Designing a minibinder against a plasmid pRiA4b Orf3-like protein

Our target is a plasmid pRiA4b Orf3-like domain-containing protein from Betaproteobacteria.

Here is its sequence: MATSVNSVFVFKVALKHQKRIWRKIAIRGDQTLATLHNAIFVAFDRDDHHLYSFYFSSRPTSTSRNRLAGALRYGCPYSETDDRADITRVDSLPLNLKGRFEYLFDYGDEWWHEITLEEIHPPQKDVKYPLVIASGGDSPAQYPDAEDF

And here is our starting minibinder: MLEQFDRKARILIPSALRRAEKFEDPELRREFERRLEGATSEEAEALAREFAFEADRRYARRLAAQ

Co-folded model of the target and the binder:
């Protein structure tokens, strides 16, 4: 009876502009978008924290500037303008299987990610969530040597 | 100017300055530059991270007020 409260959501998180670089992250439905952010931060080997937002738009794979107009937006508590990622549960999101949304890490350097909900399944015994279950490509450096930051 | 700082600070300081410029926040840029005067590399790293977060936060507030 308790298996439904512990449903595991599998997200494929790909860099929007380098889609061969991706991580699959398994996370429980009762964990938050802030937990997902931290899992992504770690999965992409990032060192320095910045503000972040999740965007649920009607055209998440578009590159159009207008795609974010009217999107639901969840962010870190410091923004004051977003709904709060730290209290928003993964299982409360308006998502179907194969549904897509976006994650912006760092408003200045703009690391955009496309996230796809690929699977929902019961948790596995003795597994701690979240965890990275698959990877593609090496993470770029957060601050590449040749870039002016 | 930047040559006195360690590699990490030399990366982070321009990043914080560019954020203030990108977000059109010259007040924050001036305050950051003022506090960098006489800073050690460790102090400059901490300042750059602090100001990058503040730049993002001020920008988010401006968007909300519009």
């Amino acid at each position: 009876m308790a298996t439904s409260v512990n449903s595991v959501f599998v997200f494929k998180v790909a860099l929007k502009h380098q889609k061969r670089i991706w991580r699959k992250i398994a996370i429980r439905g009762d964990q938050t978008l802030a937990t997902l952010h931290n899992a992504i931060f770690v999965a992409f080997d990032r060192d320095d924290h910045h503000l972040y937002s999740f965007y649920f738009s009607s055209r998440p794979t578009s590159t159009s500037r207008n795609r974010l107009a009217g999107a639901l937006r969840y962010g870190c508590p410091y923004s004051e303008t977003d709904d709060r990622a730290d209290i928003t549960r993964v299982d409360s999101l308006p998502l179907n299987l194969k549904g897509r949304f976006e994650y912006l890490f760092d408003y200045g350097d703009e690391w955009w990610h496309e996230i796809t909900l690929e699977e929902i399944h019961p948790p596995q015994k003795d597994v701690k969530y979240p965890l990275v279950i698959a990877s593609g490509g090496d993470s770029p450096a957060q601050y590449p040597d040749a870039e002016d930051f | 100017m930047l040559e006195q700082f360690d590699r990490k600070a030399r990366i982070l300081i321009p990043s914080a300055l560019r954020r203030a410029e990108k977000f059109e926040d010259p007040e924050l840029r001036r305050e950051f530059e003022r506090r960098l005067e006489g800073a050690t590399s460790e102090e400059a790293e901490a300042l750059a991270r602090e100001f990058a977060f503040e730049a993002d936060r001020r920008y988010a507030r401006r968007l909300a007020a519009q």

Every structure and every effect on binding we discuss is computed rather than measured.

We begin with variant S15T, whose predicted affinity is similar to that of the baseline, our best design so far and for now the starting one. In the binder's first helix, serine only grazes target D109 and Y143. Threonine adds a methyl group and rests against Y143, but this brings no evident benefit, so we keep serine.

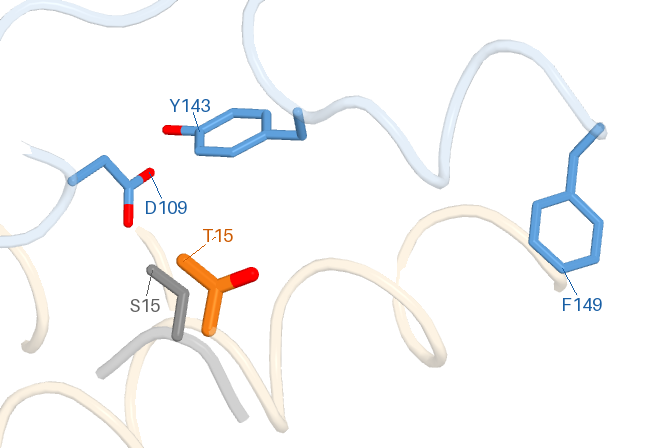
S15T is shown with the old side chain in gray, the new one in orange, and target D109, Y143 and F149 in blue. The close-ups each come from a single predicted structure, whose polar contacts are dashed; a bond that most other predictions lack is treated as absent in the text.

Predicted binding by the R7K variant resembles that of the baseline. This first-helix swap preserves the positive charge, and neither side chain holds a lasting contact with the target, so there seems little to gain or lose. Arginine stays.

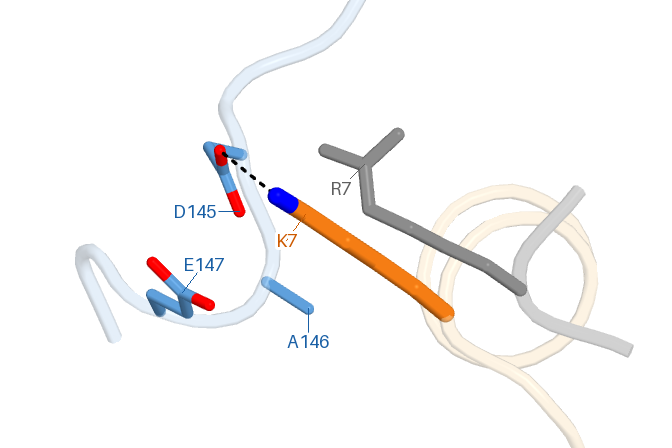
R7K is shown with target D145, A146 and E147.

Scoring L12F suggests poorer binding to the target. Leucine, also in the first helix, lies against target Y143, whereas the phenylalanine variant cannot be placed reliably. Two aromatic rings can pair well, but this spot may not accommodate a larger, more rigid side chain. We keep leucine.

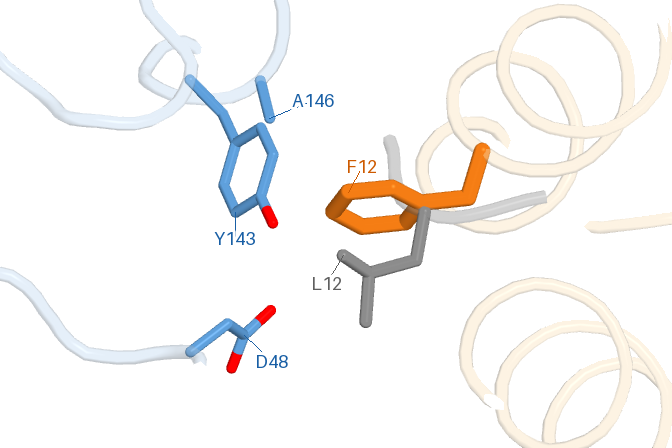
L12F is shown with target D48, Y143 and A146.

Incorporating R7P is not expected to alter affinity. Proline leans on target F149, where arginine has no regular partner. Proline also tends to disturb helices, so a gain and a cost might cancel. The baseline stands.

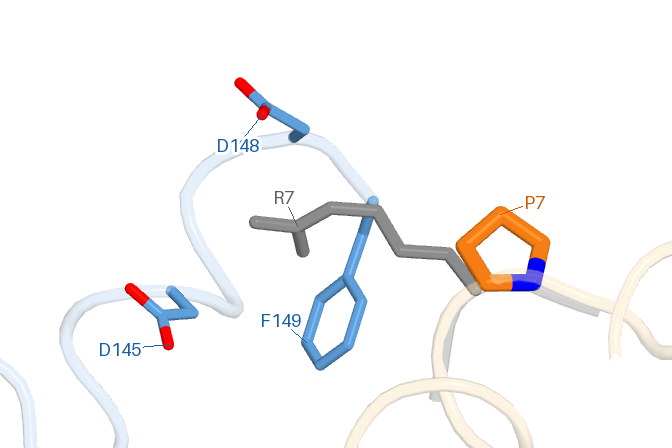
R7P is shown with target D145, D148 and F149.

It would seem that A52Y leaves predicted affinity lower. We are now in the binder's third helix, where alanine just brushes target H50. With tyrosine, no dependable binding arrangement emerges, perhaps because there is too little room for its ring. Alanine stays.

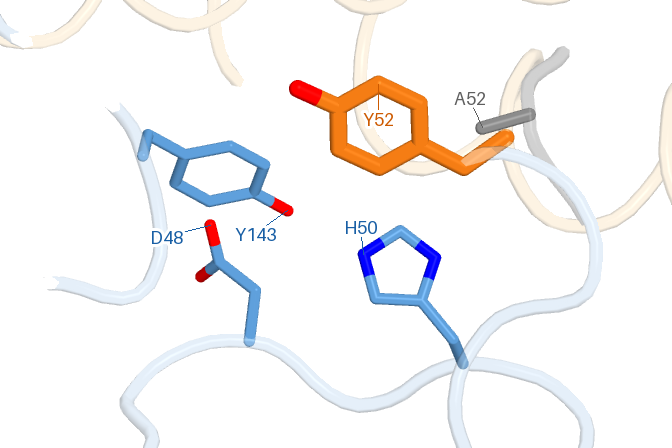
A52Y is shown with target D48, H50 and Y143.

For variant D56F, modelled affinity is lower than the baseline's. This third-helix aspartate sits against target L51 and Y107, close to the like charge of target D106. Phenylalanine would remove that repulsion and offer a hydrophobic surface, yet the variant has no convincing fit. Its bulk may be the obstacle, and we keep aspartate.

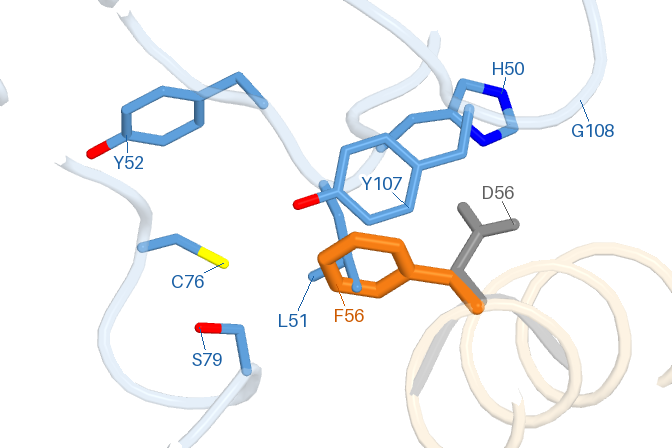
D56F is laid onto the earlier design's pose, with target H50, L51, Y52 and Y107 among the residues drawn.

Predicted binding by the A16M variant surpasses that of the baseline. Neither alanine nor methionine at this first-helix position touches the target consistently, so the contacts do not explain the gain. Methionine might improve packing within the binder, but that is a guess. We carry A16M forward.

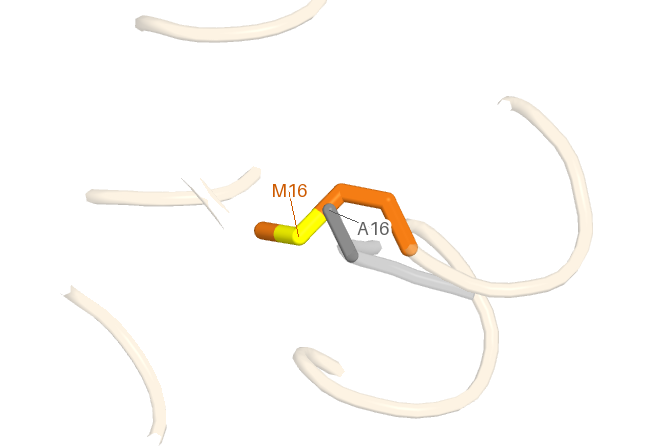
A16M is shown with no target residue close enough to be drawn.

Scoring D56F again, now alongside A16M, suggests far poorer binding. In this baseline, the aspartate hydrogen-bonds to target H50 and touches target L51, still near target D106. Phenylalanine cannot make that bond, and again the binder's placement is uncertain. A small polar group seems worth having here despite the neighboring negative charge, so aspartate remains.

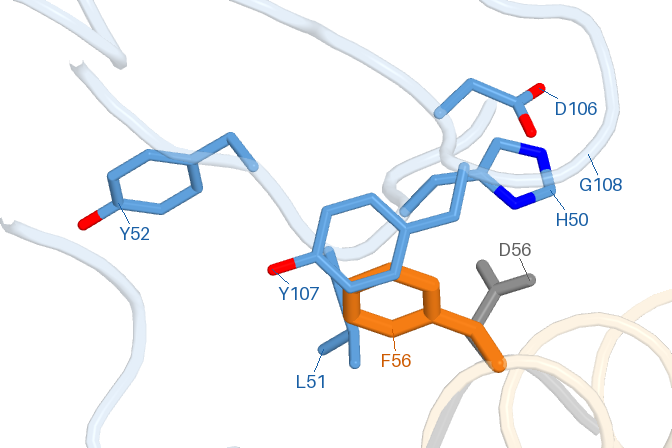
D56F is laid onto the earlier design's pose beside target H50, L51, D106 and Y107.

Incorporating R19P is predicted to reduce affinity sharply. From the first helix, arginine forms salt bridges with target D106 and D109 and lies against target G108. Proline removes the charge and may distort the helix, and no trustworthy complex results. This variant cannot separate those two effects, and we set it aside.

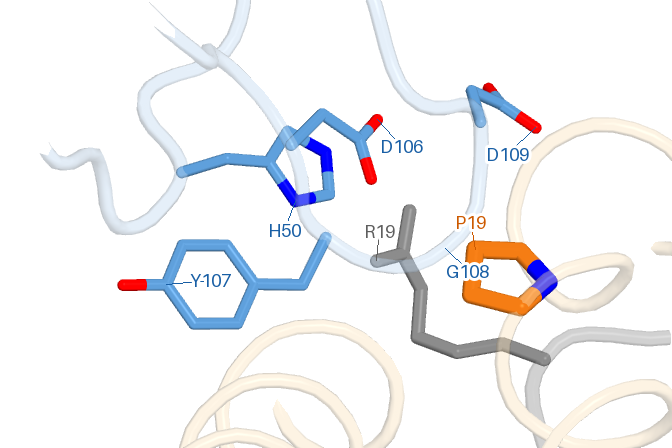
R19P is shown with target H50, D106, Y107, G108 and D109.

It would seem that R19I leaves computed affinity far lower. A helix tolerates isoleucine much better than proline, yet this variant also lacks a reliable placement. That points to the loss of the salt bridges to target D106 and D109 as the likely shared cause. We keep arginine.

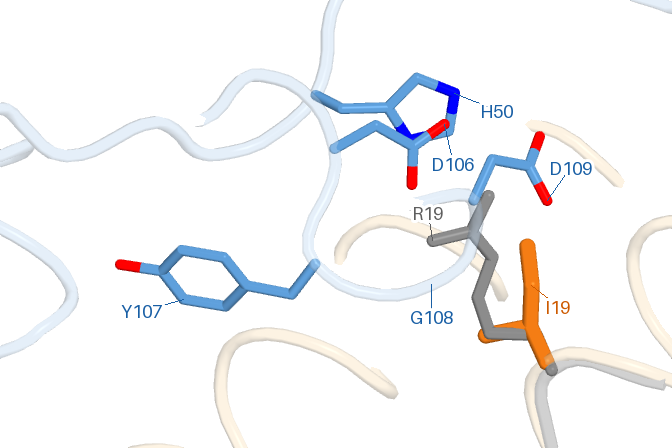
R19I is laid onto the earlier design's pose beside target H50, D106, G108 and D109.

Variant L12Q has lower predicted affinity than the baseline. Glutamine still meets target Y143, as leucine does, but its polar amide is probably a poorer partner for the ring. Taken with L12F, this suggests a preference for a medium-sized hydrophobic side chain. Leucine stays.

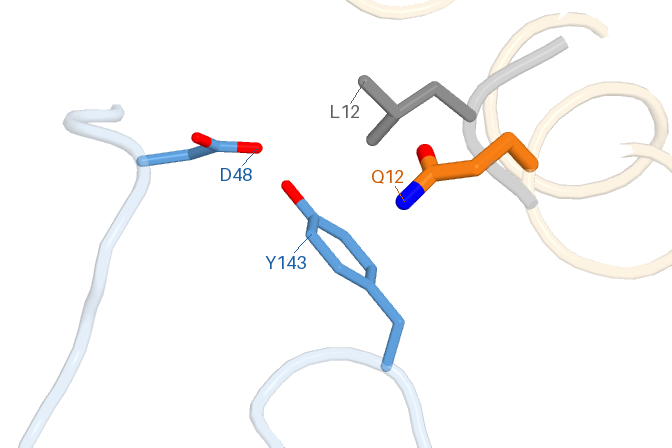
L12Q is shown with target D48 and Y143.

Modelled binding by the F53N variant surpasses that of the baseline. This third-helix phenylalanine presses against target L51 and Y78, while asparagine only skims target H49. Elsewhere, binder K22 gains packing against target E110, and binder A60 takes over from binder R57 against target Y78. The local loss of contact does not explain the gain, but removing the ring may let the binder settle differently. F53N joins A16M in the baseline.

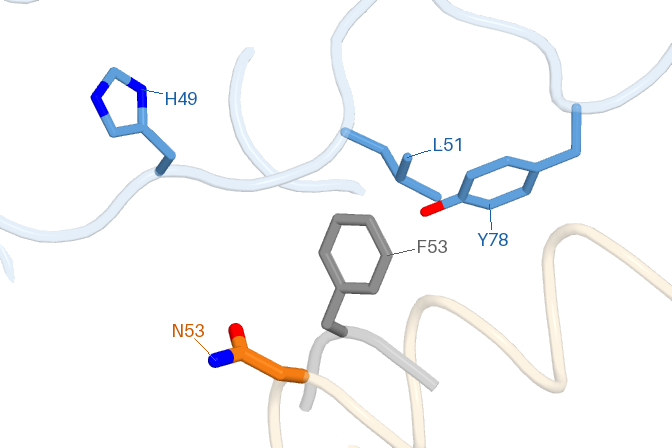
F53N is shown with target H49, L51 and Y78.

Scoring R49I suggests poorer binding. This third-helix arginine makes a salt bridge with target D48, which isoleucine can touch but cannot complement in charge. Binder D56 also trades its hydrogen bond to target H50 for one to the backbone of target L51, binder Y59 leaves target Y107, and binder S15 gains contact with target Y143. The lost charge pair is a plausible cause, though these shifts may contribute. We keep arginine.

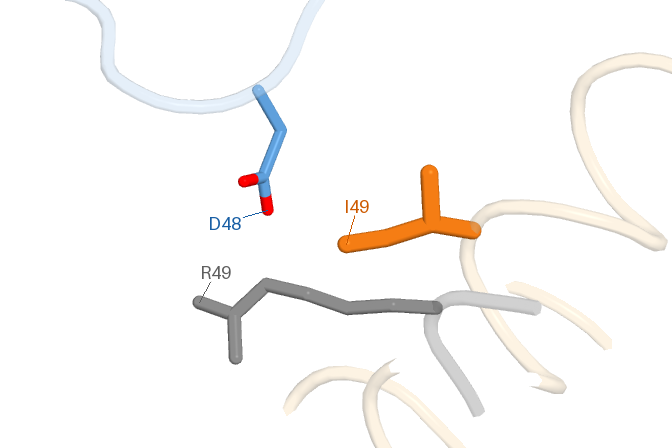
R49I is shown with target D48.

Incorporating R19L is expected to reduce affinity greatly. In place of arginine's salt bridges, leucine makes only glancing contact with target D106, Y107 and G108. The binder shifts position, and its K22 loses packing against target E110. Since leucine suits helices well, this strengthens the inference that the position needs arginine's charge and reach. The baseline holds.

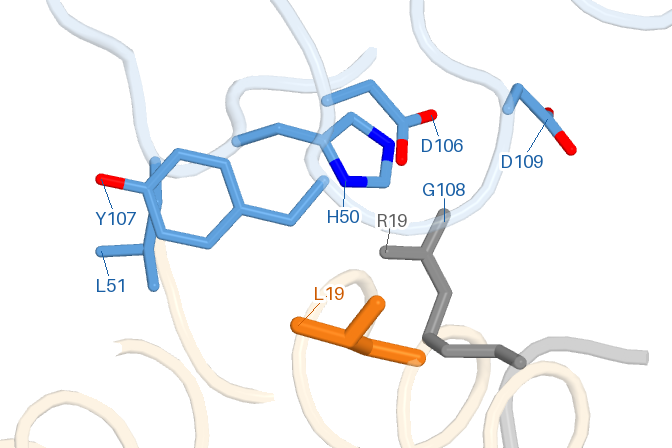
R19L is shown with target H50, L51, D106, Y107, G108 and D109.

It would seem that I11M leaves predicted affinity lower. In the first helix, isoleucine rests against both target Y143 and D145, while methionine keeps only Y143. Losing touch with D145 may account for the drop, and the swap is not kept.

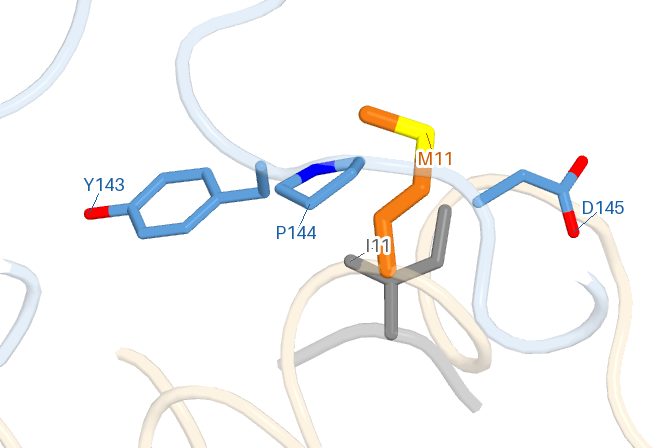
I11M is shown with target Y143, P144 and D145.

Variant I11R has higher predicted affinity than the baseline. Arginine retains the packing against target Y143 and D145 and extends it to P144. It also hydrogen-bonds to the backbone of Y143 and forms a salt bridge with D145, so its long stem and charged tip both appear useful. Nearby, binder S15 gains contact with target Y143 and binder R18 pairs with target D109, although binder K22 loses packing against target E110. We keep I11R.

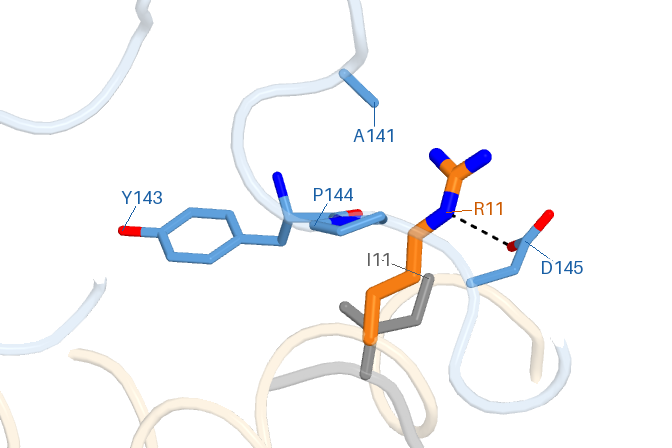
I11R is shown with target A141, Y143, P144 and D145.

Our best design is therefore I11R/A16M/F53N, with a confidently modelled interface and predicted binding far better than at the start: MLEQFDRKARRLIPSMLRRAEKFEDPELRREFERRLEGATSEEAEALAREFANEADRRYARRLAAQ

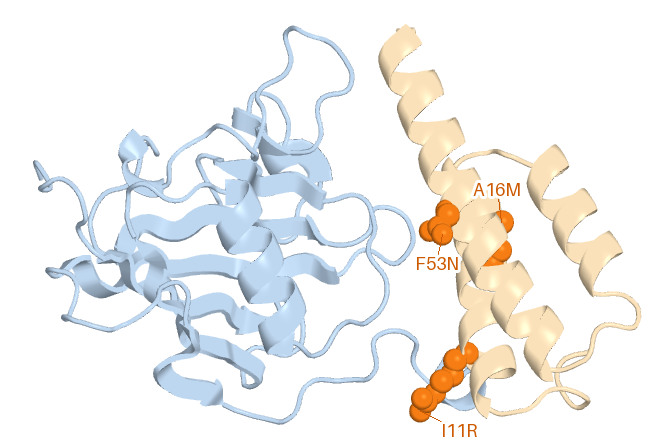
The final complex is shown with the target in pale blue, the binder in pale orange, and side chains that differ from the start as orange spheres.

So what does this target want? The predictions favor long, positively charged side chains facing its acidic loops. In the final complex, binder R19 pairs with target D106, binder R11 with target D145, and binder R49 with target D48, and arginine outperforms each nonpolar alternative tried at these positions. Binder R7, R18 and K22 add salt bridges, though position 7 tolerates both early swaps and the other two are untested.

Around those charges, the predictions favor a medium-sized hydrophobic residue at binder position 12 against target Y143, and a small hydrogen-bonding one at 56 for target H50. They also favor alanine over tyrosine at 52, asparagine over phenylalanine at 53 and, for unclear reasons, methionine at 16. They argue against bulky aromatic rings at 12, 52, 53 and 56, and especially against replacing the binder's R19 with a nonpolar residue.